The starting design is a nanobody set against a bacterial GyrI-like domain-containing protein, with all three of its CDRs on the target.

Target sequence: MKYEWRKHEKEVYGMKQTPMVIEVPAQQFIMIDGISNPNHQAFSDQVSALFSLAYAIKMGYKNIQDYTVYPLEGIWRQTQDNEKLDKNLLEYTLMIRQPDFITQDMFFESLERVKRKSLILYTMSLS

Starting nanobody sequence: QVQLQESGGGLVQAGGSLRLSCAASGNTSGIHYMGWYRQAPGKEREFVAAIYGLGNTNYADSVKGRFTISRDNAKNTVYLQMNSLKPEDTAVYYCASDDEEYWGQGTQVTVSS

Residues are numbered sequentially along each chain, without an antibody numbering scheme. Nothing here is measured in the lab: the structures and the effect of each substitution are all computed.

The nanobody lies along a helical stretch of the target. In CDR1, His32 rests on the target's Phe51 and Tyr33 on its Tyr55, while framework Phe47 meets its Met59. CDR2 gathers around the target's Ser52, with Tyr52 against it, Gly53, Leu54 and Asn56 hydrogen bonding to it, and Leu54 also reaching neighbouring side chains. In CDR3, Asp99 forms salt bridges with the target's Lys2 and Lys58, and Glu100 with its Lys2 and Lys62. Each new design makes one substitution in the working design, the best so far.

The first design makes D99W in CDR3, and the nanobody is predicted to hold the target less tightly. Besides its salt bridges, Asp99 lies against the target's Tyr55 and Thr68, hydrogen bonds to the backbone of Val69, and uses its own backbone to bond with Lys2 and Tyr55. With tryptophan, the complex cannot be placed reliably. A large neutral ring presumably cannot replace a small carboxylate between lysines, and Asp99 stays.

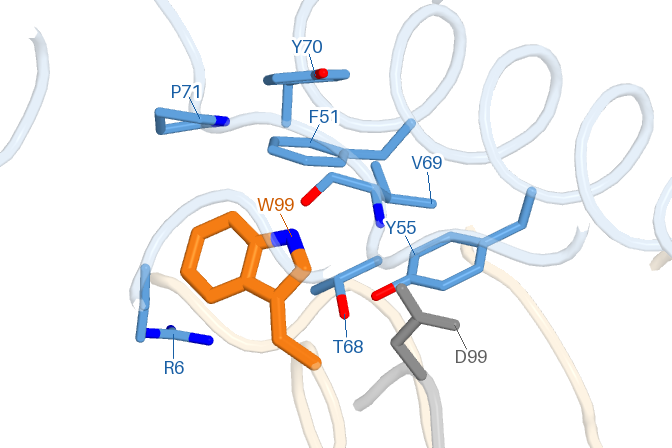
D99W is shown near target Tyr55, Thr68 and Val69, with the old side chain gray, the new one orange and the target's residues blue. Only one of the repeated predictions is pictured each time, with dashes for its possible hydrogen bonds; the text counts only contacts that most of the models share.

With L54I in CDR2, predicted affinity rises above that of the working design. Leu54 touches the target's Ser48, Ala49, Ser52, Lys117, Ser118 and Leu121. Isoleucine keeps the backbone hydrogen bond to Ser52 and most of this packing, but gives up Ser118 and Leu121. The gain therefore does not come from added contacts; perhaps the β-branched shape sits more comfortably against the helix. Ile54 is carried forward.

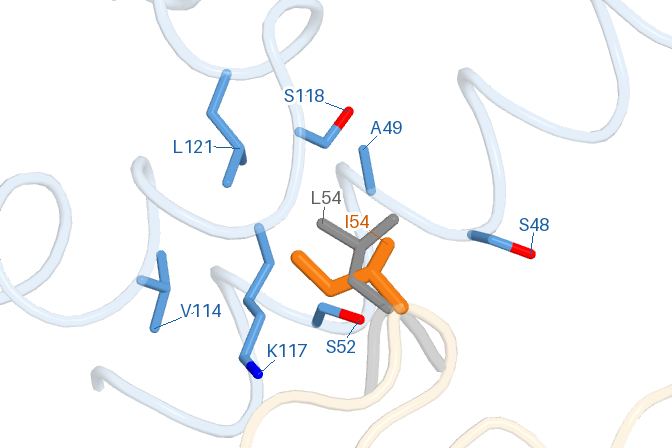
L54I is shown beside target Ser48, Ala49, Ser52 and Lys117.

Against the target, the CDR2 variant Y52F is expected to perform on par with the working design. Phenylalanine lies on the target's Ser52 and Tyr55 as tyrosine does and adds Met59, while the binder's Ile54 trades Ser48 for Ser118. The ring seems to do the work here, with little help from the hydroxyl. With nothing gained, Tyr52 remains.

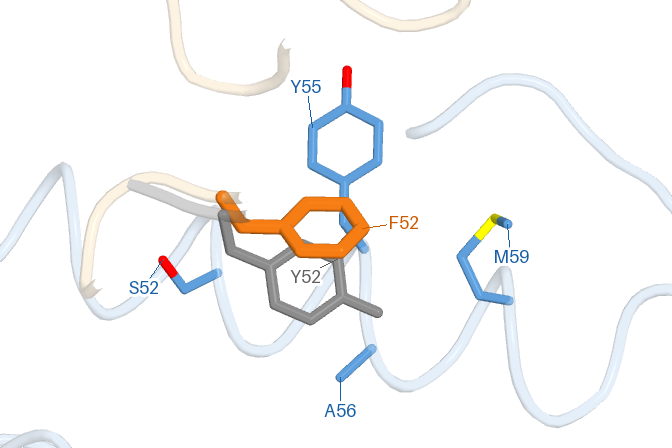
Y52F is shown with target Ser52, Tyr55 and Met59.

Put simply, H32V in CDR1 makes the modelled binding far weaker. His32 lies against the target's Phe51, and with valine no dependable binding arrangement emerges. A short, branched side chain probably lacks the reach and flat face needed to cover that ring. The substitution is dropped.

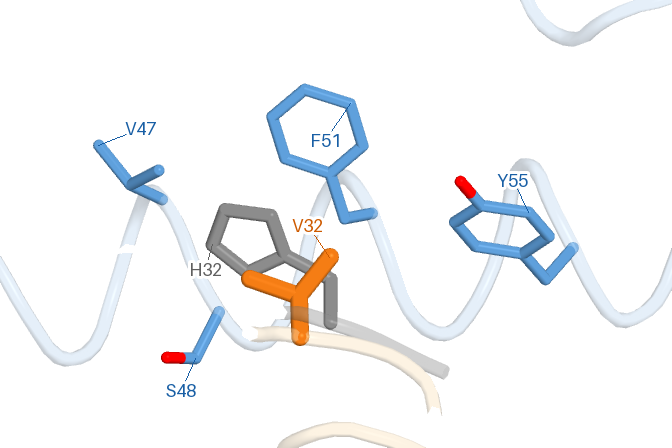
H32V is shown near target Val47, Ser48, Phe51 and Tyr55.

For I54F, the computed affinity falls far below that of the working design. Ile54 fits against the target's Ser48, Ala49, Ser52 and Lys117, whereas the phenylalanine variant has no trustworthy position on the target. Since leucine and isoleucine are both accommodated, the likely problem is the size and rigidity of the ring so close to the helix. Ile54 stays.

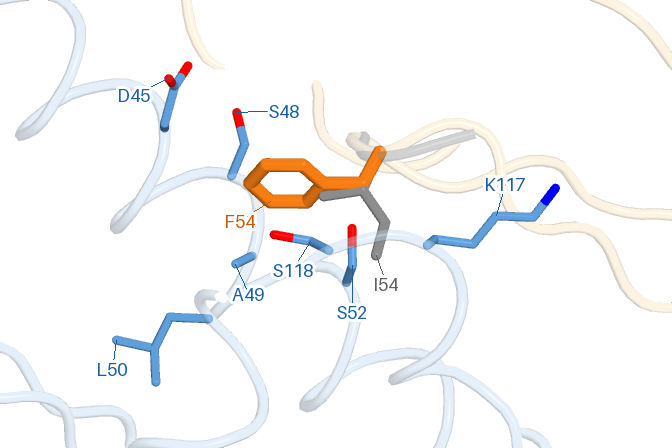
I54F is laid onto the earlier design's pose, beside target Ser48, Ala49, Ser52 and Lys117.

The Y33G variant, in CDR1, is predicted to perform far worse than the working design. At this point Tyr33 spans the target's Tyr55 and Met59, which sit a helical turn apart. Glycine removes that whole side chain, and the model no longer settles on a complex. Lost hydrophobic cover is the natural explanation, though a more flexible loop could contribute. Tyr33 is kept.

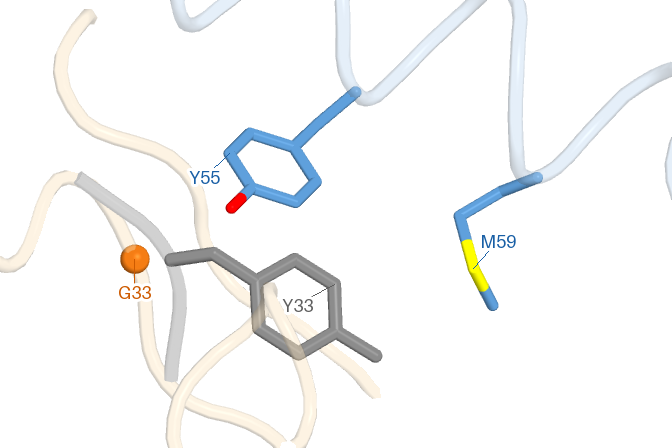
Y33G is laid onto the earlier design's pose, next to target Tyr55 and Met59.

D99Y leaves the nanobody with a much weaker predicted grip on the target. Tyrosine can hydrogen bond, but it cannot reproduce the aspartate's salt bridges to the target's Lys2 and Lys58, and the docking becomes uncertain. As with tryptophan, added bulk and lost charge plausibly act together. The working design is unchanged.

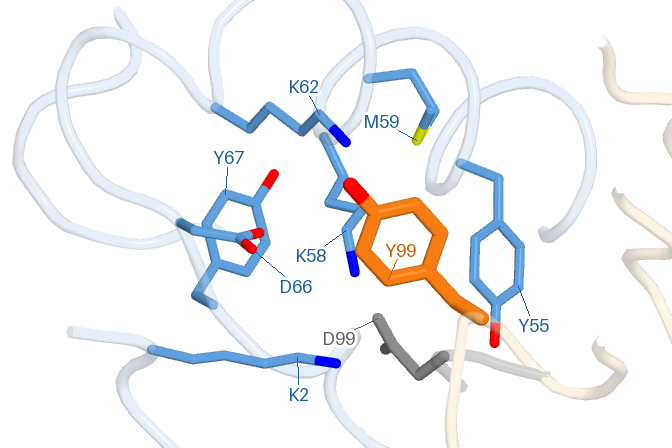
D99Y is laid onto the earlier design's pose, among target Lys2, Tyr55, Lys58 and Lys62.

With E101R in CDR3, the expected affinity is higher than the working design's. In the current model, Glu101 forms a salt bridge with the target's Arg6. Arginine replaces it with direct packing against Arg6, bringing two positive charges close together. Guanidinium groups can stack, but these contacts do not really explain why that should beat a salt bridge. Arg101 joins the working design.

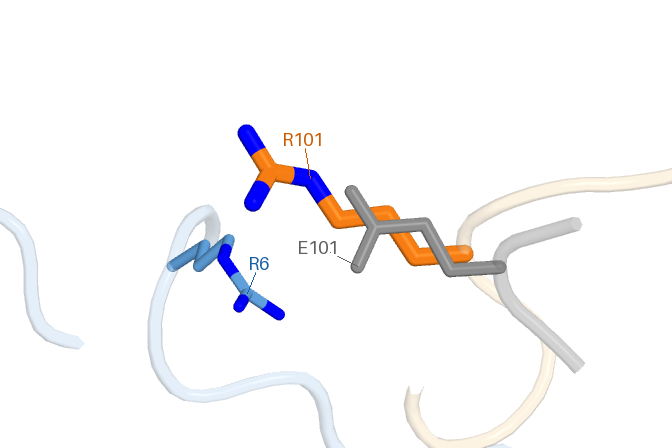
E101R is shown beside target Arg6.

Against the target, D99K is predicted to do far worse than the working design. It puts a positive charge where aspartate pairs with the target's Lys2 and Lys58, and no reliable complex results. Repulsion is a reasonable inference, although the neutral rings also lose here. What all these replacements lack is a short, acidic side chain, and Asp99 is retained.

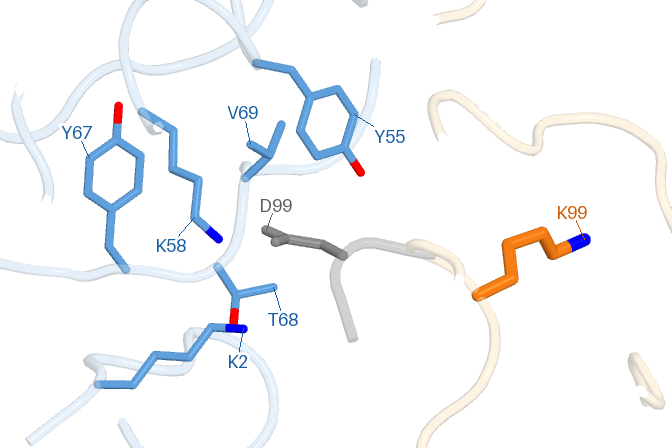
D99K is laid onto the earlier design's pose, near target Lys2, Lys58, Thr68 and Val69.

H32Y makes the nanobody bind more tightly in the prediction. Where histidine touches only the target's Phe51, tyrosine keeps that contact and extends to Val47 and Ser48. Taken with the valine result, this suggests that the position wants a ring, and that a longer one covers more of the helix. Tyr32 is carried forward.

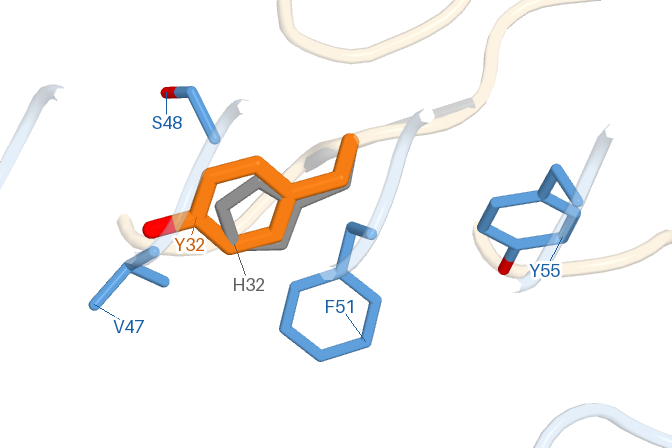
H32Y is shown against target Val47, Ser48 and Phe51.

For N58Y in CDR2, the computed affinity is higher than that of the working design. Both asparagine and tyrosine touch the target's Met59, but an aromatic face is probably the better partner for methionine. The binder's Tyr33 also regains a contact with Met59 that had lapsed. The gain comes despite some loosening around the target's Ser52, which loses Ile54's packing, the Gly53 hydrogen bond and a bond from Asn56 to its backbone. Tyr58 enters the working design.

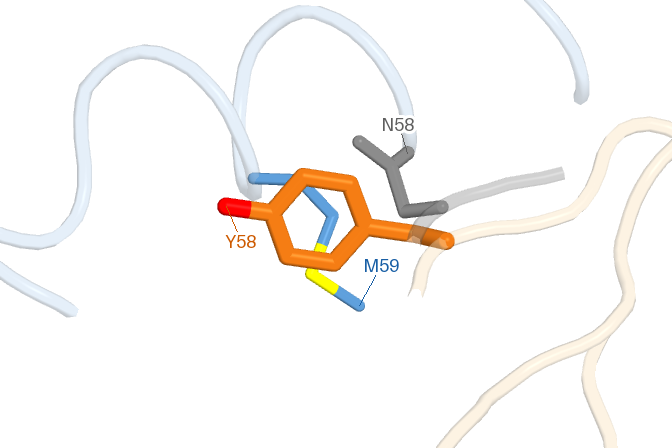
N58Y is shown beside target Met59.

The Y52R variant is expected to fare far worse than the working design. The binder's Tyr52 lies on the target's Ser52 and Tyr55, and with arginine the model cannot seat the nanobody with any certainty. A flexible, charged side chain seems a poor match for a surface that accepts either tyrosine or phenylalanine. Tyr52 stays.

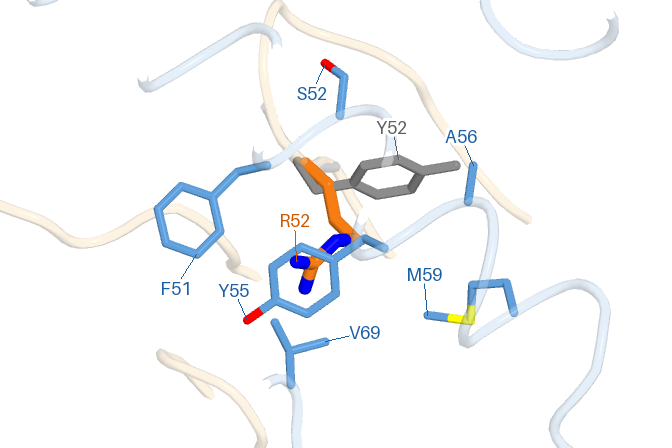
Y52R is laid onto the earlier design's pose, near target Ser52, Tyr55, Ala56 and Met59.

Put simply, Y58R greatly weakens the predicted binding. Arginine still touches the target's Met59, but it brings its charge close to the target's Arg113, and the binder's Tyr33 loses Met59. The CDR2 contacts with Ser52 that disappeared with N58Y return without making up the difference. Charge repulsion and poorer cover of the methionine are plausible causes, though the result at position 101 shows that nearby like charges are not always penalized. Tyr58 is kept.

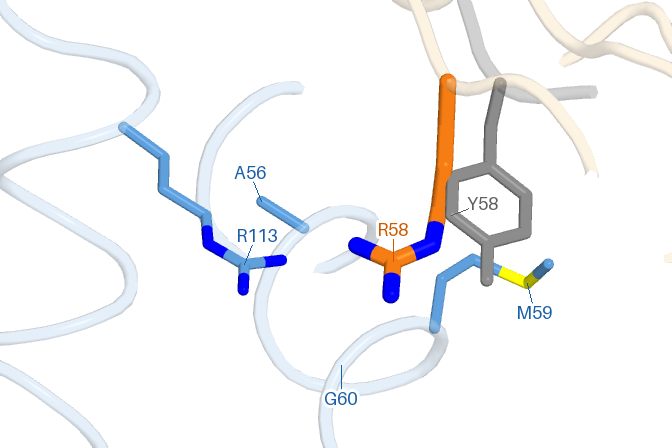
Y58R is shown with target Met59 and Arg113.

With N56D in CDR2, predicted affinity is similar to the working design's. Aspartate preserves the asparagine's hydrogen bond to the target's Ser52, touches Val114 and Lys115, and bonds to the Lys115 backbone. The binder's Gly55 also bonds to Lys115 and its Tyr52 reaches Ala56, while Tyr33 loses Met59. The new contacts bring no net benefit, perhaps because they barely repay the cost of shielding a charge from water. Asn56 remains.

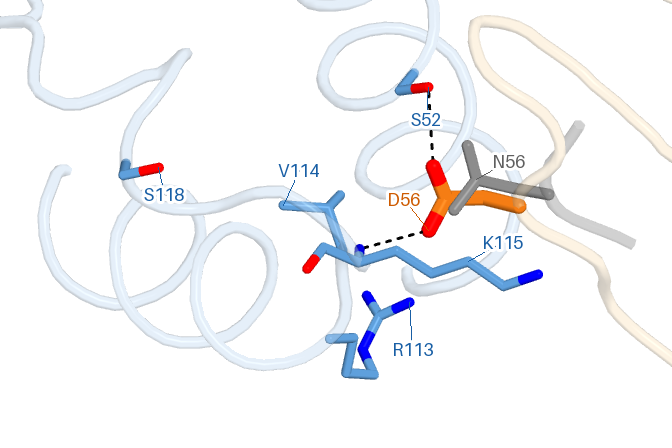
N56D is shown near target Ser52, Val114 and Lys115.

Against the target, Y58M is computed to perform about as well as the working design. Methionine meets the target's Met59 just as tyrosine does, and the binder's Tyr52 picks up that residue as Phe47 lets go of it. The position thus appears to need a sizeable, largely nonpolar side chain, which need not be aromatic. Tyr58 stays in place.

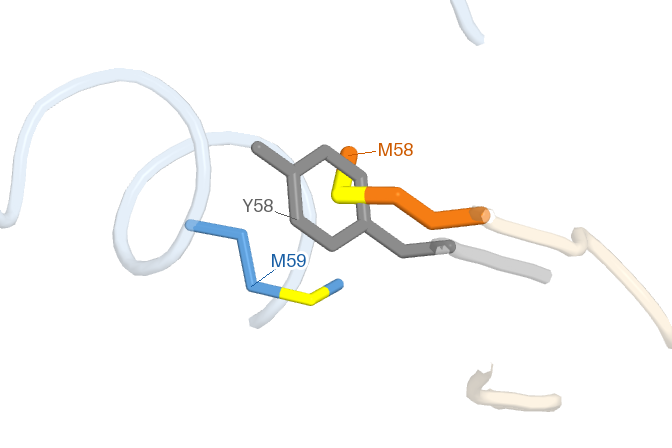
Y58M is shown beside target Met59.

Y52H makes the nanobody hold the target far less tightly in the model. Histidine keeps the tyrosine's contacts with the target's Ser52 and Tyr55, and the only loss is between the binder's Tyr33 and Met59. That hardly explains so large a drop, since N56D loses the same contact without harm. The smaller, more polar ring may simply fill the site less well than tyrosine or phenylalanine. The substitution is not kept.

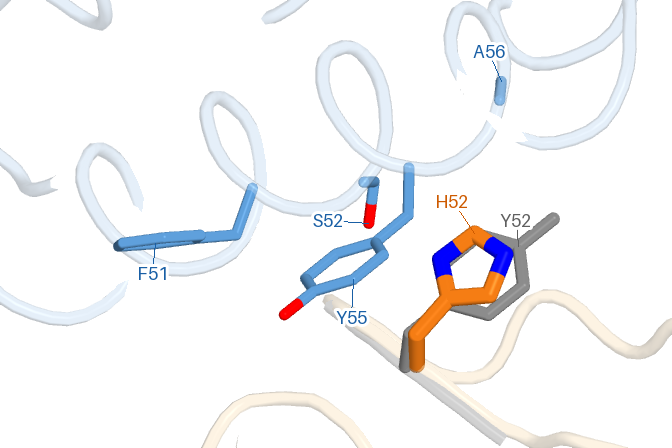
Y52H is shown with target Phe51, Ser52, Tyr55 and Ala56.

The best design overall combines L54I, E101R, H32Y and N58Y. It is predicted to bind far better than the starting nanobody, and its interface is modelled with confidence.

Final nanobody sequence: QVQLQESGGGLVQAGGSLRLSCAASGNTSGIYYMGWYRQAPGKEREFVAAIYGIGNTYYADSVKGRFTISRDNAKNTVYLQMNSLKPEDTAVYYCASDDERYWGQGTQVTVSS

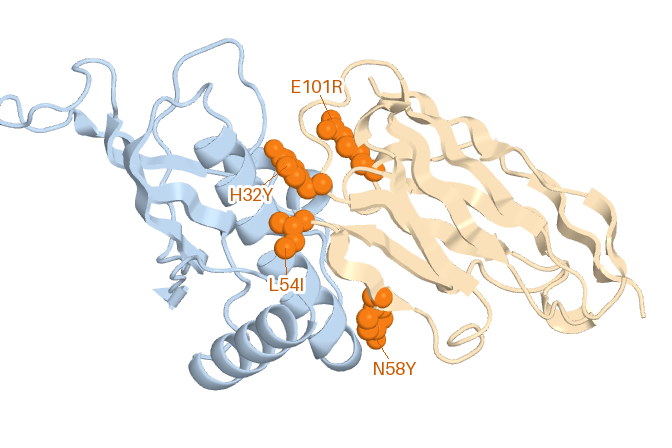
The whole final complex is shown with the target pale blue, the binder pale orange and the side chains that differ from the start as orange spheres.

For this target, the predictions favor a binder that covers the helix from Val47 to Met59 with aromatic and other nonpolar side chains. That means tyrosine at binder position 32 over the target's Val47, Ser48 and Phe51, Tyr33 across its Tyr55 and Met59, and tyrosine or phenylalanine at 52 on its Ser52 and Tyr55. Tyrosine or methionine at 58 suits Met59, which framework Phe47 also touches in the final model. Position 54 does best with isoleucine, which ends up against the target's Ser48, Ala49 and Ile120, and position 56 can hydrogen bond to its Ser52 with either asparagine or aspartate.

In CDR3, the predictions favor keeping Asp99 between the target's Lys2 and Lys58. The final model also pairs the binder's Glu100 with Lys2 and Asp98 with Arg6, though neither is varied here, and arginine is preferred to glutamate at 101 for reasons that remain unclear. The changes they argue against are large rings or a positive charge at 99, a shrunken side chain at 32 or 33, phenylalanine at 54, arginine or histidine at 52, and arginine at 58.